The target is a putative transposase from Bacillales, possibly a single domain of it: MYGYKLLAECLWNQYRLKLNHKKSYRLCKALDILQPQRQKRFKHPRKLPENRVITGPNQLWQMDIKYGYVAGRDRHFFVLSIIDVFTRVIVGYYRGSSCEAKHVCQTLWRAISSHSKAQDELPVVRTDNGPQFVSHLFGDMCESWEITHERIPPRTPDLNAFIESFHSLLERDVFGKEEFSTFEEAYAAVDQYMDFYNNRRMHTSLRKMPPVKFSEWVMSLDDRSKFFWPRKNVK

The starting binder is a nanobody, numbered sequentially along its chain rather than by an antibody scheme: QVQLAESGGGLVQPGGSLRLSCSASGGGTVFHNQGWYRQAPGKQRELVASIEVMDDGDTNYADSVKGRFTISRDNVEKRVYLEMNNLKPEDTAVYYCNAQTMRRDYWGQGTQVTVSS

Predicted complex (target, then binder):
Amino acid sequence: MYGYKLLAECLWNQYRLKLNHKKSYRLCKALDILQPQRQKRFKHPRKLPENRVITGPNQLWQMDIKYGYVAGRDRHFFVLSIIDVFTRVIVGYYRGSSCEAKHVCQTLWRAISSHSKAQDELPVVRTDNGPQFVSHLFGDMCESWEITHERIPPRTPDLNAFIESFHSLLERDVFGKEEFSTFEEAYAAVDQYMDFYNNRRMHTSLRKMPPVKFSEWVMSLDDRSKFFWPRKNVK
Amino acid sequence: QVQLAESGGGLVQPGGSLRLSCSASGGGTVFHNQGWYRQAPGKQRELVASIEVMDDGDTNYADSVKGRFTISRDNVEKRVYLEMNNLKPEDTAVYYCNAQTMRRDYWGQGTQVTVSS
């Protein structure tokens, strides 16, 4: 918006000076009082996944968005989930009728605030190339908070396999077993499953413990190297 | 480069009101918390009010200002306000804008508020 039309009206009202809009524009430009045109922002550079050895919790988190369906409303809903690669704990999630970059940012902030101490190194966060994860807002947050954000190359799902495996369980065990009449029913089912998964669902790969119990147990060990990711063939 | 700029300070009589404003430059920086601190002569800097930007805008107030001061935020311009009502002489201080990322605090230069007859 140029201020030159308002300036012309102000000059008329206060000083009885009549200027056409073209002269007012030139005067405002000459006086350097026009707002500069906003430059187009470049997208954040893509950082590819590094080969990493994960030796404990809160080092690498995988994050993705899955949609569900509410049959009674004929509408989709969204579930954003964040999984810890070492413990398989769901460290944060969001569910709602939309999932925008702001929801991703809020969910990641809550997960970090709940699972990281102020002095700890922050987790690397790995995602696909979904629109929320390539957004300026999400990139700005990661840069501002000094969070390393890795985006997987196209058609490399094994680099994000833990979150994909979790979402397959969510699909099979929740979305595939129920038809939801309302969003409230769907959200309650998701909330109940997240609690069940973290606290009661046993995993053979986690010594037949749920993720939260495994996390507590593995951190009590003198030697955790059997559980490093990637795992060695000898256990 | 994050820079914070306060405005709206000044001299006011007891019982009066002032509205402080804080703007943030630095483009795309994302803050999780913004707020106001104050420091009176010979005293330590203290929290006055804050907003948890990432936690649905929850607000926190010092006990000494509850009910008299209101913090708010313009999410579009990322501008933070402190509306100060029923001002008392003990509110006299330099007021500082604060903004926080996960690892860093940013501070403004401060604006003087003086409450005196």
């Amino acid at each position: 918006m140029y201020g030159y039309k308002l300036l012309a009206e102000c000059l008329w009202n206060q000083y009885r000076l009549k200027l056409n809009h073209k002269k007012s524009y030139r005067l405002c430009k000459a006086l350097d009082i026009l707002q500069p045109q906003r430059q187009k922002r470049f997208k954040h550079p893509r950082k590819l996944p590094e080969n990493r050895v994960i030796t404990g919790p809160n080092q690498l988190w995988q994050m993705d968005i899955k949609y569900g369906y509410v049959a009674g409303r004929d509408r989709h809903f969204f579930v954003l989930s964040i999984i810890d690669v070492f413990t398989r704990v769901i460290v944060g999630y969001y569910r709602g009728s939309s999932c925008e970059a702001k929801h991703v940012c809020q969910t990641l902030w809550r997960a970090i605030s709940s699972h990281s101490k102020a002095q700890d190194e922050l987790p690397v966060v790995r995602t696909d190339n979904g629109p929320q994860f390539v957004s300026h807002l999400f990139g700005d947050m990661c840069e501002s908070w000094e969070i390393t954000h890795e985006r997987i190359p196209p058609r490399t799902p094994d680099l994000n396999a833990f979150i994909e495996s979790f979402h397959s369980l969510l699909e099979r065990d929740v979305f595939g077993k129920e038809e939801f009449s309302t969003f409230e029913e769907a959200y309650a089912a998701v909330d109940q499953y997240m609690d069940f998964y973290n606290n009661r669902r046993m995993h053979t790969s986690l010594r037949k413990m749920p993720p939260v119990k495994f996390s507590e147990w593995v951190m009590s060990l003198d030697d955790r190297s059997k559980f490093f990711w990637p795992r060695k063939n000898v256990k | 480069q994050v820079q914070l700029a306060e405005s709206g300070g000044g001299l006011v009589q007891p019982g009066g009101s002032l509205r402080l404003s804080c703007s943030a430059s630095g483009g795309g920086t994302v803050f999780h918390n913004q707020g106001w601190y104050r420091q009176a002569p010979g005293k330590q800097r203290e929290l006055v009010a804050s907003i948890e930007v990432m936690d649905d805008g929850d607000t926190n107030y010092a006990d000494s200002v509850k009910g008299r001061f209101t913090i708010s935020r313009d999410n579009v311009e990322k501008r933070v306000y402190l509306e100060m009502n029923n001002l008392k002489p003990e509110d006299t201080a330099v007021y500082y804008c604060n903004a926080q990322t996960m690892r860093r605090d940013y501070w403004g230069q401060g604006t003087q508020v003086t409450v005196s007859s």

The site spans two helical stretches of the target, one bearing W109 and R110, the other S144 and W145, along with loop residues such as A118, D120, L122 and E146. The nanobody brings CDR1 to the two tryptophans, CDR2 to W109 and R110, and CDR3 to W145 and the loops. All structures and effects on binding here are computed predictions, not measurements.

The first step combines T101H, R103N and R104T in CDR3, and predicted affinity is far lower. Originally T101 rests against target S144 and W145, R103 hydrogen-bonds to the backbone of target A118 and D120, and R104 forms a salt bridge with target E146. Losing both arginines is a plausible cause, but the variant cannot be placed reliably and the mutations cannot be judged separately.

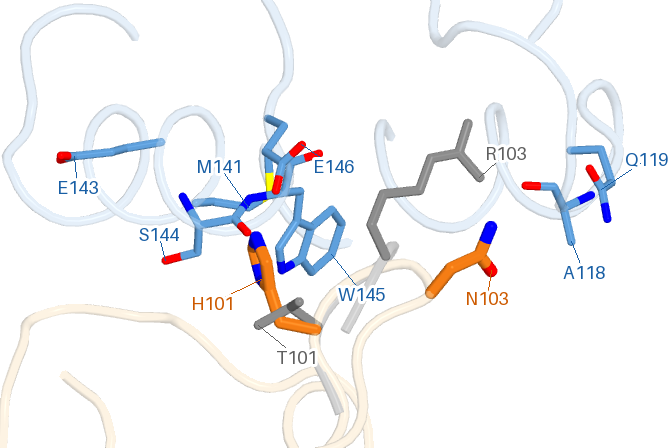
R103N and T101H are overlaid on the earlier pose near target A118, W145 and E146, with old side chains gray, new ones orange and target residues blue. These views use one predicted model apiece and draw its polar contacts as dashes; the description keeps to bonds found in a majority of the models.

T101I, made on the starting design, leaves the modelled interaction about as strong. Isoleucine meets target S144 and W145 just as threonine does, suggesting that the hydroxyl is dispensable. Contacts elsewhere come and go, and the mutation is not kept.

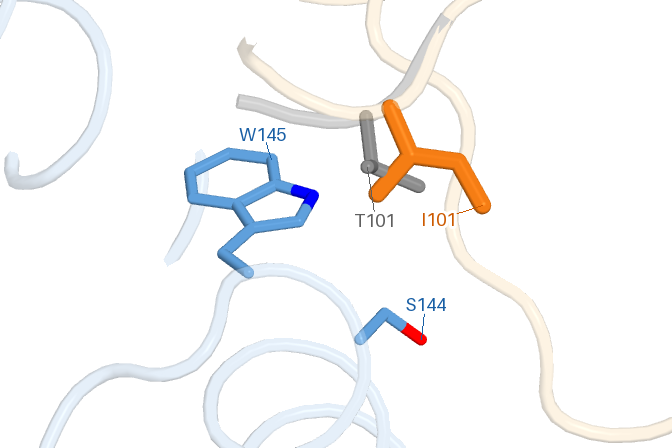
T101I is shown beside target S144 and W145.

With M102W and R103V, the nanobody is predicted to bind far worse. M102 ordinarily nestles among target I112, L122 and W145. Tryptophan may be too bulky there, and valine cannot make arginine's side-chain hydrogen bonds, though without a trustworthy pose both explanations are conjecture.

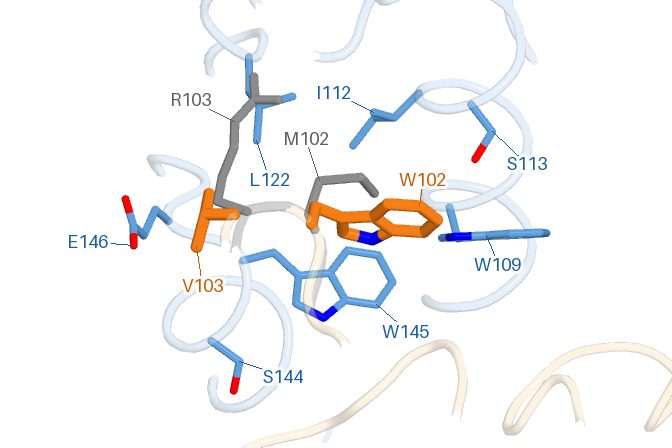
M102W and R103V are laid onto the earlier pose near target I112, L122 and W145.

M102F alone leaves predicted affinity essentially unchanged. The ring keeps methionine's partners and also reaches target W109, S116, K117 and A118, while binder D55 loses touch with W109. A wider footprint need not be a better one, and methionine stays.

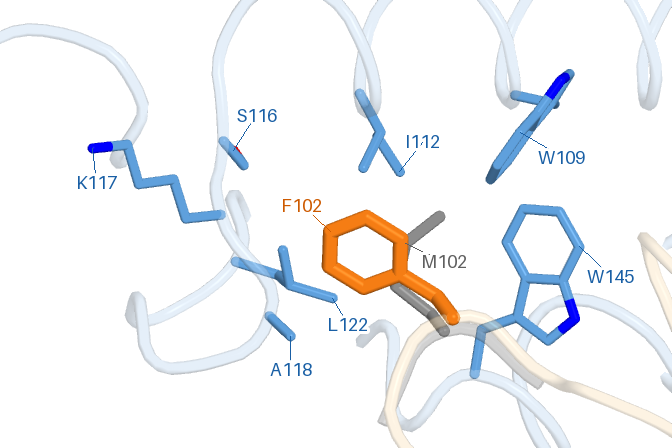
M102F is shown among target W109, I112, A118, L122 and W145.

Next come G28Y, V30M and E52L, and the modelled interaction gets weaker. Binder G28 and E52 only graze the target, whereas V30 lies against target D140 and M141 and makes backbone hydrogen bonds with S144 and W145. A longer side chain might disturb that fit, but the variant's position is uncertain and any of the three could be responsible.

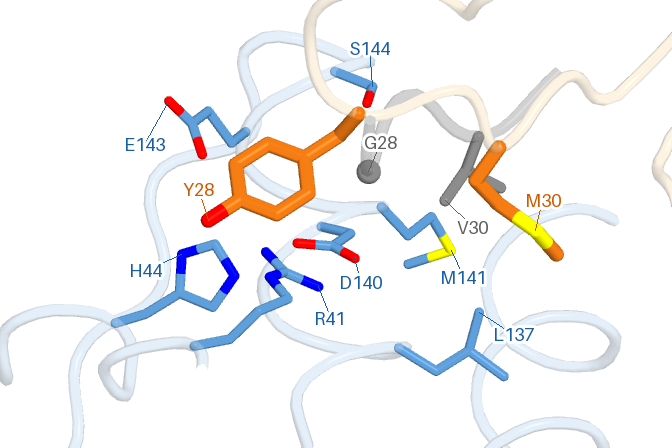
V30M and G28Y are superposed on the earlier pose near target R41, D140, M141 and S144.

H32V with M54L makes the nanobody much less likely to bind, by the model. Both original residues touch target W109 and W145, and M54 also meets Q106. No dependable pose emerges; perhaps branched aliphatic groups cover the flat indoles less well than a ring and a flexible methionine do.

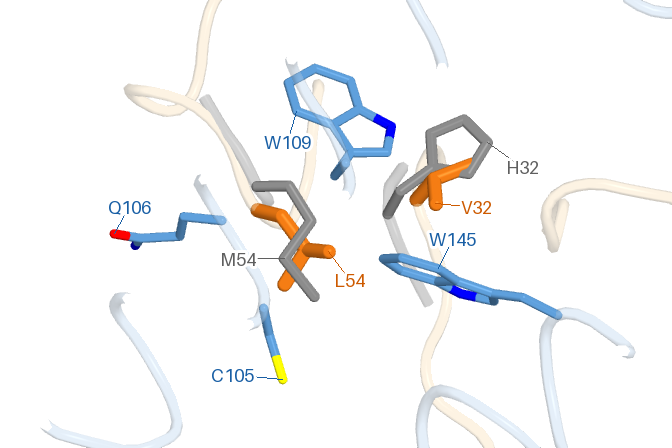
M54L and H32V are shown with target C105, Q106, W109 and W145.

After R103K, the design is predicted to bind about equally well. Lysine keeps the hydrogen bond to target D120's backbone and the contact with L122, losing the bond to A118 but touching E146. Another long, positive donor apparently serves. The starting sequence remains the best design so far.

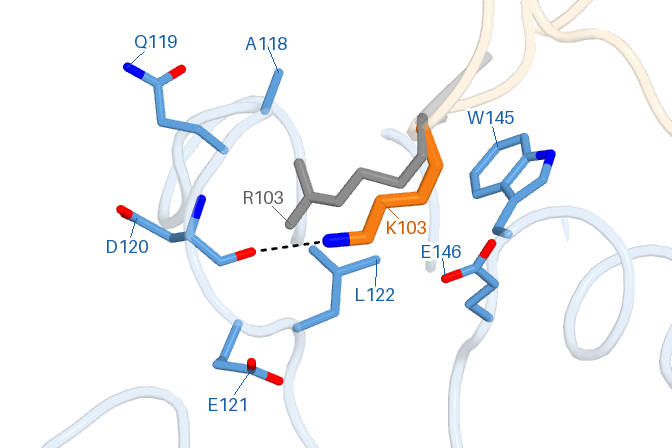
R103K is shown near target A118, D120, L122 and E146.

The following step pairs H32Y with M102P, and predicted affinity is higher. Tyrosine retains histidine's contacts with target W109 and W145, perhaps covering them better with its larger ring. Proline keeps target L122 and W145, gives up I112, and may stiffen CDR3 in a useful shape. Their contributions cannot be separated, and both are carried forward.

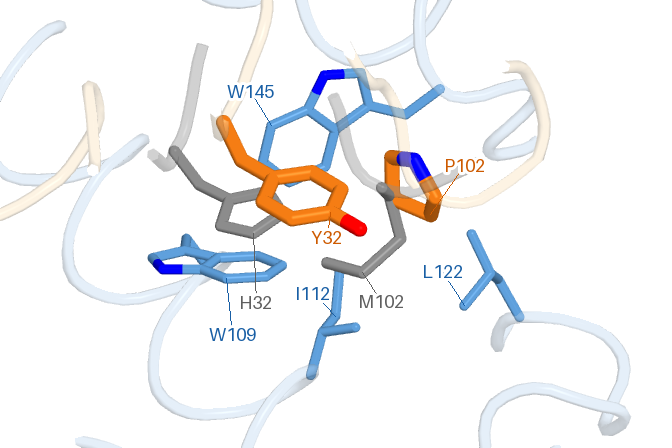
M102P and H32Y are shown with target W109, I112, L122 and W145.

When N33L, M54F and T101I are added, the modelled interaction gets stronger. Position 33 has no persistent target contact before or after. F54 keeps target C105, Q106 and W145 as neighbors and trades W109 for K102, while I101 holds W145 but not S144. Elsewhere, binder V30 reaches target L137, E52 pairs with target R110 and R103 bonds to target S116, although R104 lets go of E146. A phenyl ring lying along the helix is an attractive explanation, but it is not tested alone. All three mutations join the best design so far.

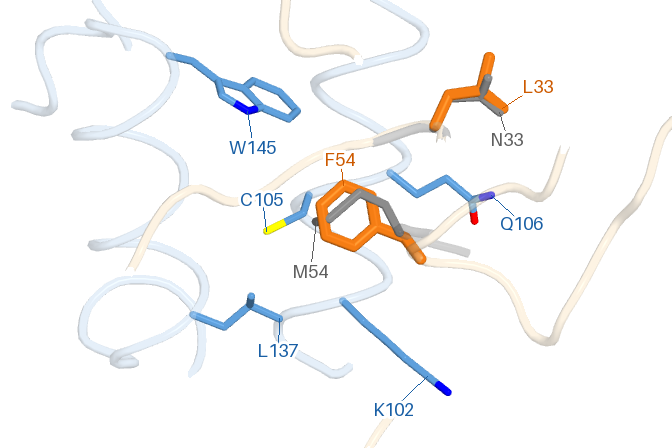
M54F and N33L are shown with target K102, C105, Q106 and W145, the old binder laid onto the new pose.

D56A makes no appreciable difference to predicted affinity. Although D56 pairs with target R110 in the starting complex, it has no lasting partner by now, and neither does alanine. Binder R104 regains its salt bridge to target E146 without evident benefit, and the aspartate stays.

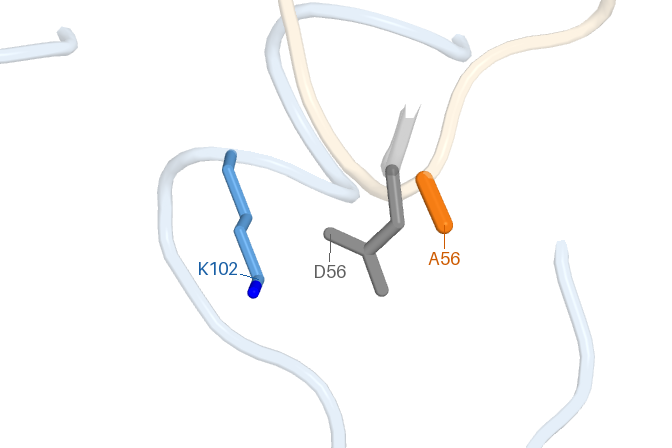
D56A is shown with target K102.

With G28T, the nanobody is about as likely to bind, by the model. Either residue merely brushes target D140 and S144, so the added side chain seems to find little to do at this edge. Glycine is retained.

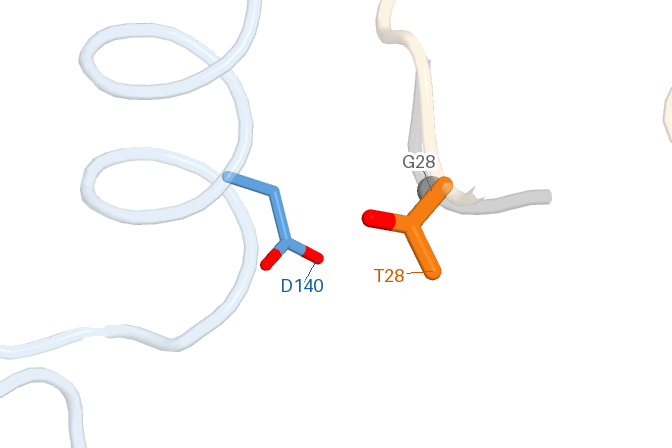
G28T is shown near target D140.

The R103I variant is predicted to bind worse. Arginine hydrogen-bonds to target S116 and the backbone of K117, A118 and D120, and lies against A118 and L122. Isoleucine loses all of this and touches only target E146, and the return of R104's salt bridge does not compensate. Given that lysine is tolerated earlier, this loop probably favors a long side chain that can donate hydrogen bonds to its carbonyls.

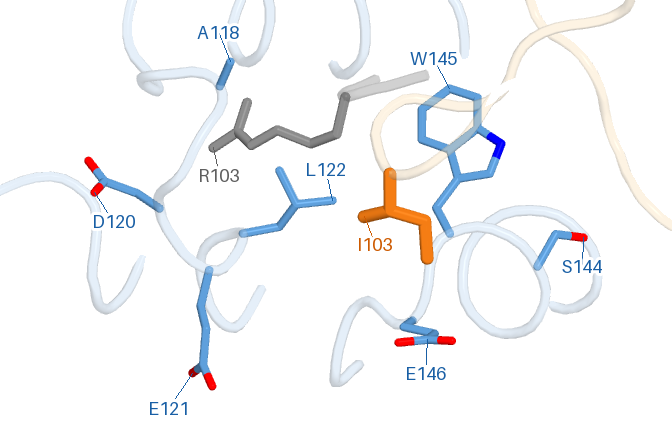
R103I is shown with target A118, D120, L122 and E146.

Together, D55S and P102S make the modelled interaction far weaker. D55 only skims target Q106 and R110, whereas P102 now sits against target W109, L122 and W145. The variant has no reliable placement, but a small polar serine in that hydrophobic patch seems the likelier cause.

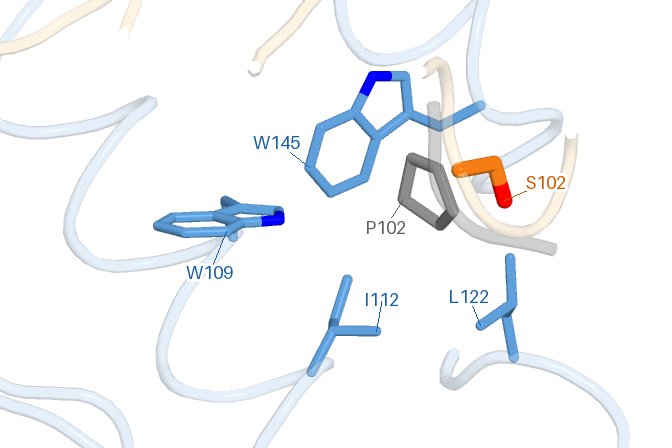
P102S is shown among target W109, I112, L122 and W145.

For F54V with P102A, predicted affinity is much lower. F54 spans target K102, C105, Q106 and W145, and P102 covers the patch around L122. Both replacements are nonpolar but smaller, so lost surface or lost proline rigidity may be the cost, though the model settles on no pose that could show it. Neither is kept.

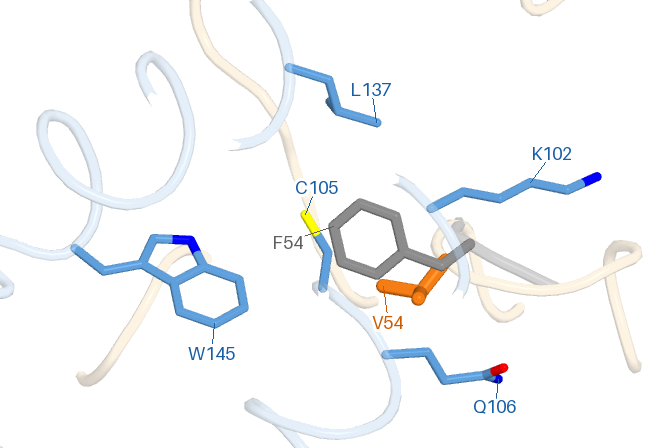
F54V is overlaid on the earlier pose near target K102, C105, Q106 and W145.

With E52D, the nanobody is predicted to bind better. Aspartate preserves glutamate's hydrogen bond to target Q106 and salt bridge to R110, and now also nestles against Q106. Binder F54 gains target W109, and P102 gains I112. The shorter acid may let the surfaces settle closer while keeping the charge pair, and it is retained.

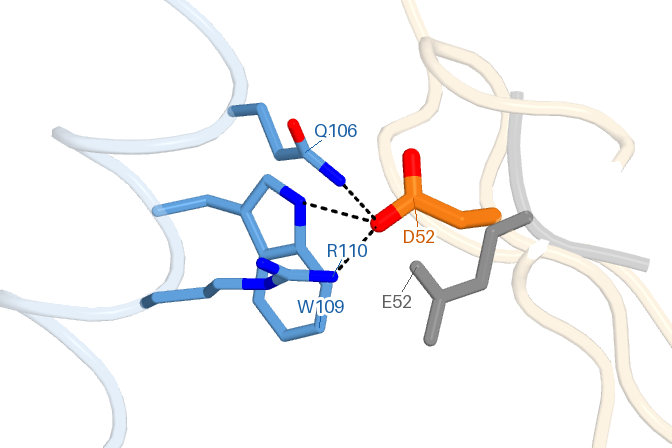
E52D is shown with target Q106, W109 and R110.

The best design overall carries H32Y, N33L, E52D, M54F, T101I and M102P, has a confidently modelled interface, and is predicted to bind far better than the start: QVQLAESGGGLVQPGGSLRLSCSASGGGTVFYLQGWYRQAPGKQRELVASIDVFDDGDTNYADSVKGRFTISRDNVEKRVYLEMNNLKPEDTAVYYCNAQIPRRDYWGQGTQVTVSS

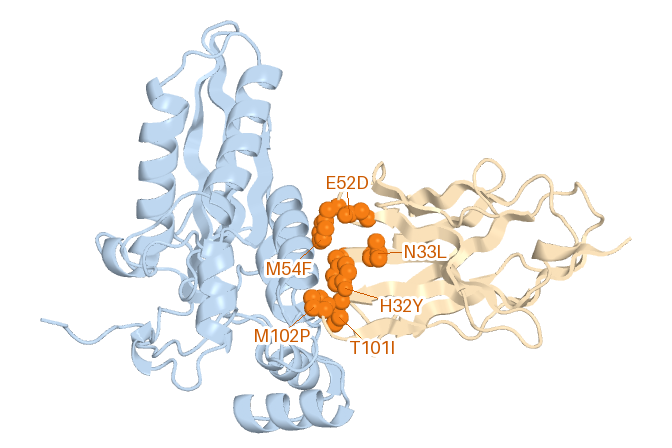
The final complex has the target in pale blue and the binder in pale orange, with side chains that differ from the start as orange spheres.

For this target, the predictions favor a hydrophobic center over W109 and W145, made by aromatics at binder positions 32 and 54 and proline at 102, though each of these arrives alongside other mutations. Binder V30 holds one flank against target D140 and M141, and position 101 accepts threonine or isoleucine.

Around that center, the clearest preferences are a short acid at binder 52, facing target Q106 and R110, and a long, positive donor at 103 for the target loop around D120. Binder D58 and R104 add salt bridges to target R110 and E146, although the latter comes and goes without tracking predicted affinity. The single mutations at 28 and 56 offer little. The predictions argue against a branched hydrophobic residue at 103 and, less certainly because the evidence comes from combinations, against valine at 32, leucine or valine at 54, and tryptophan, serine or alanine at 102.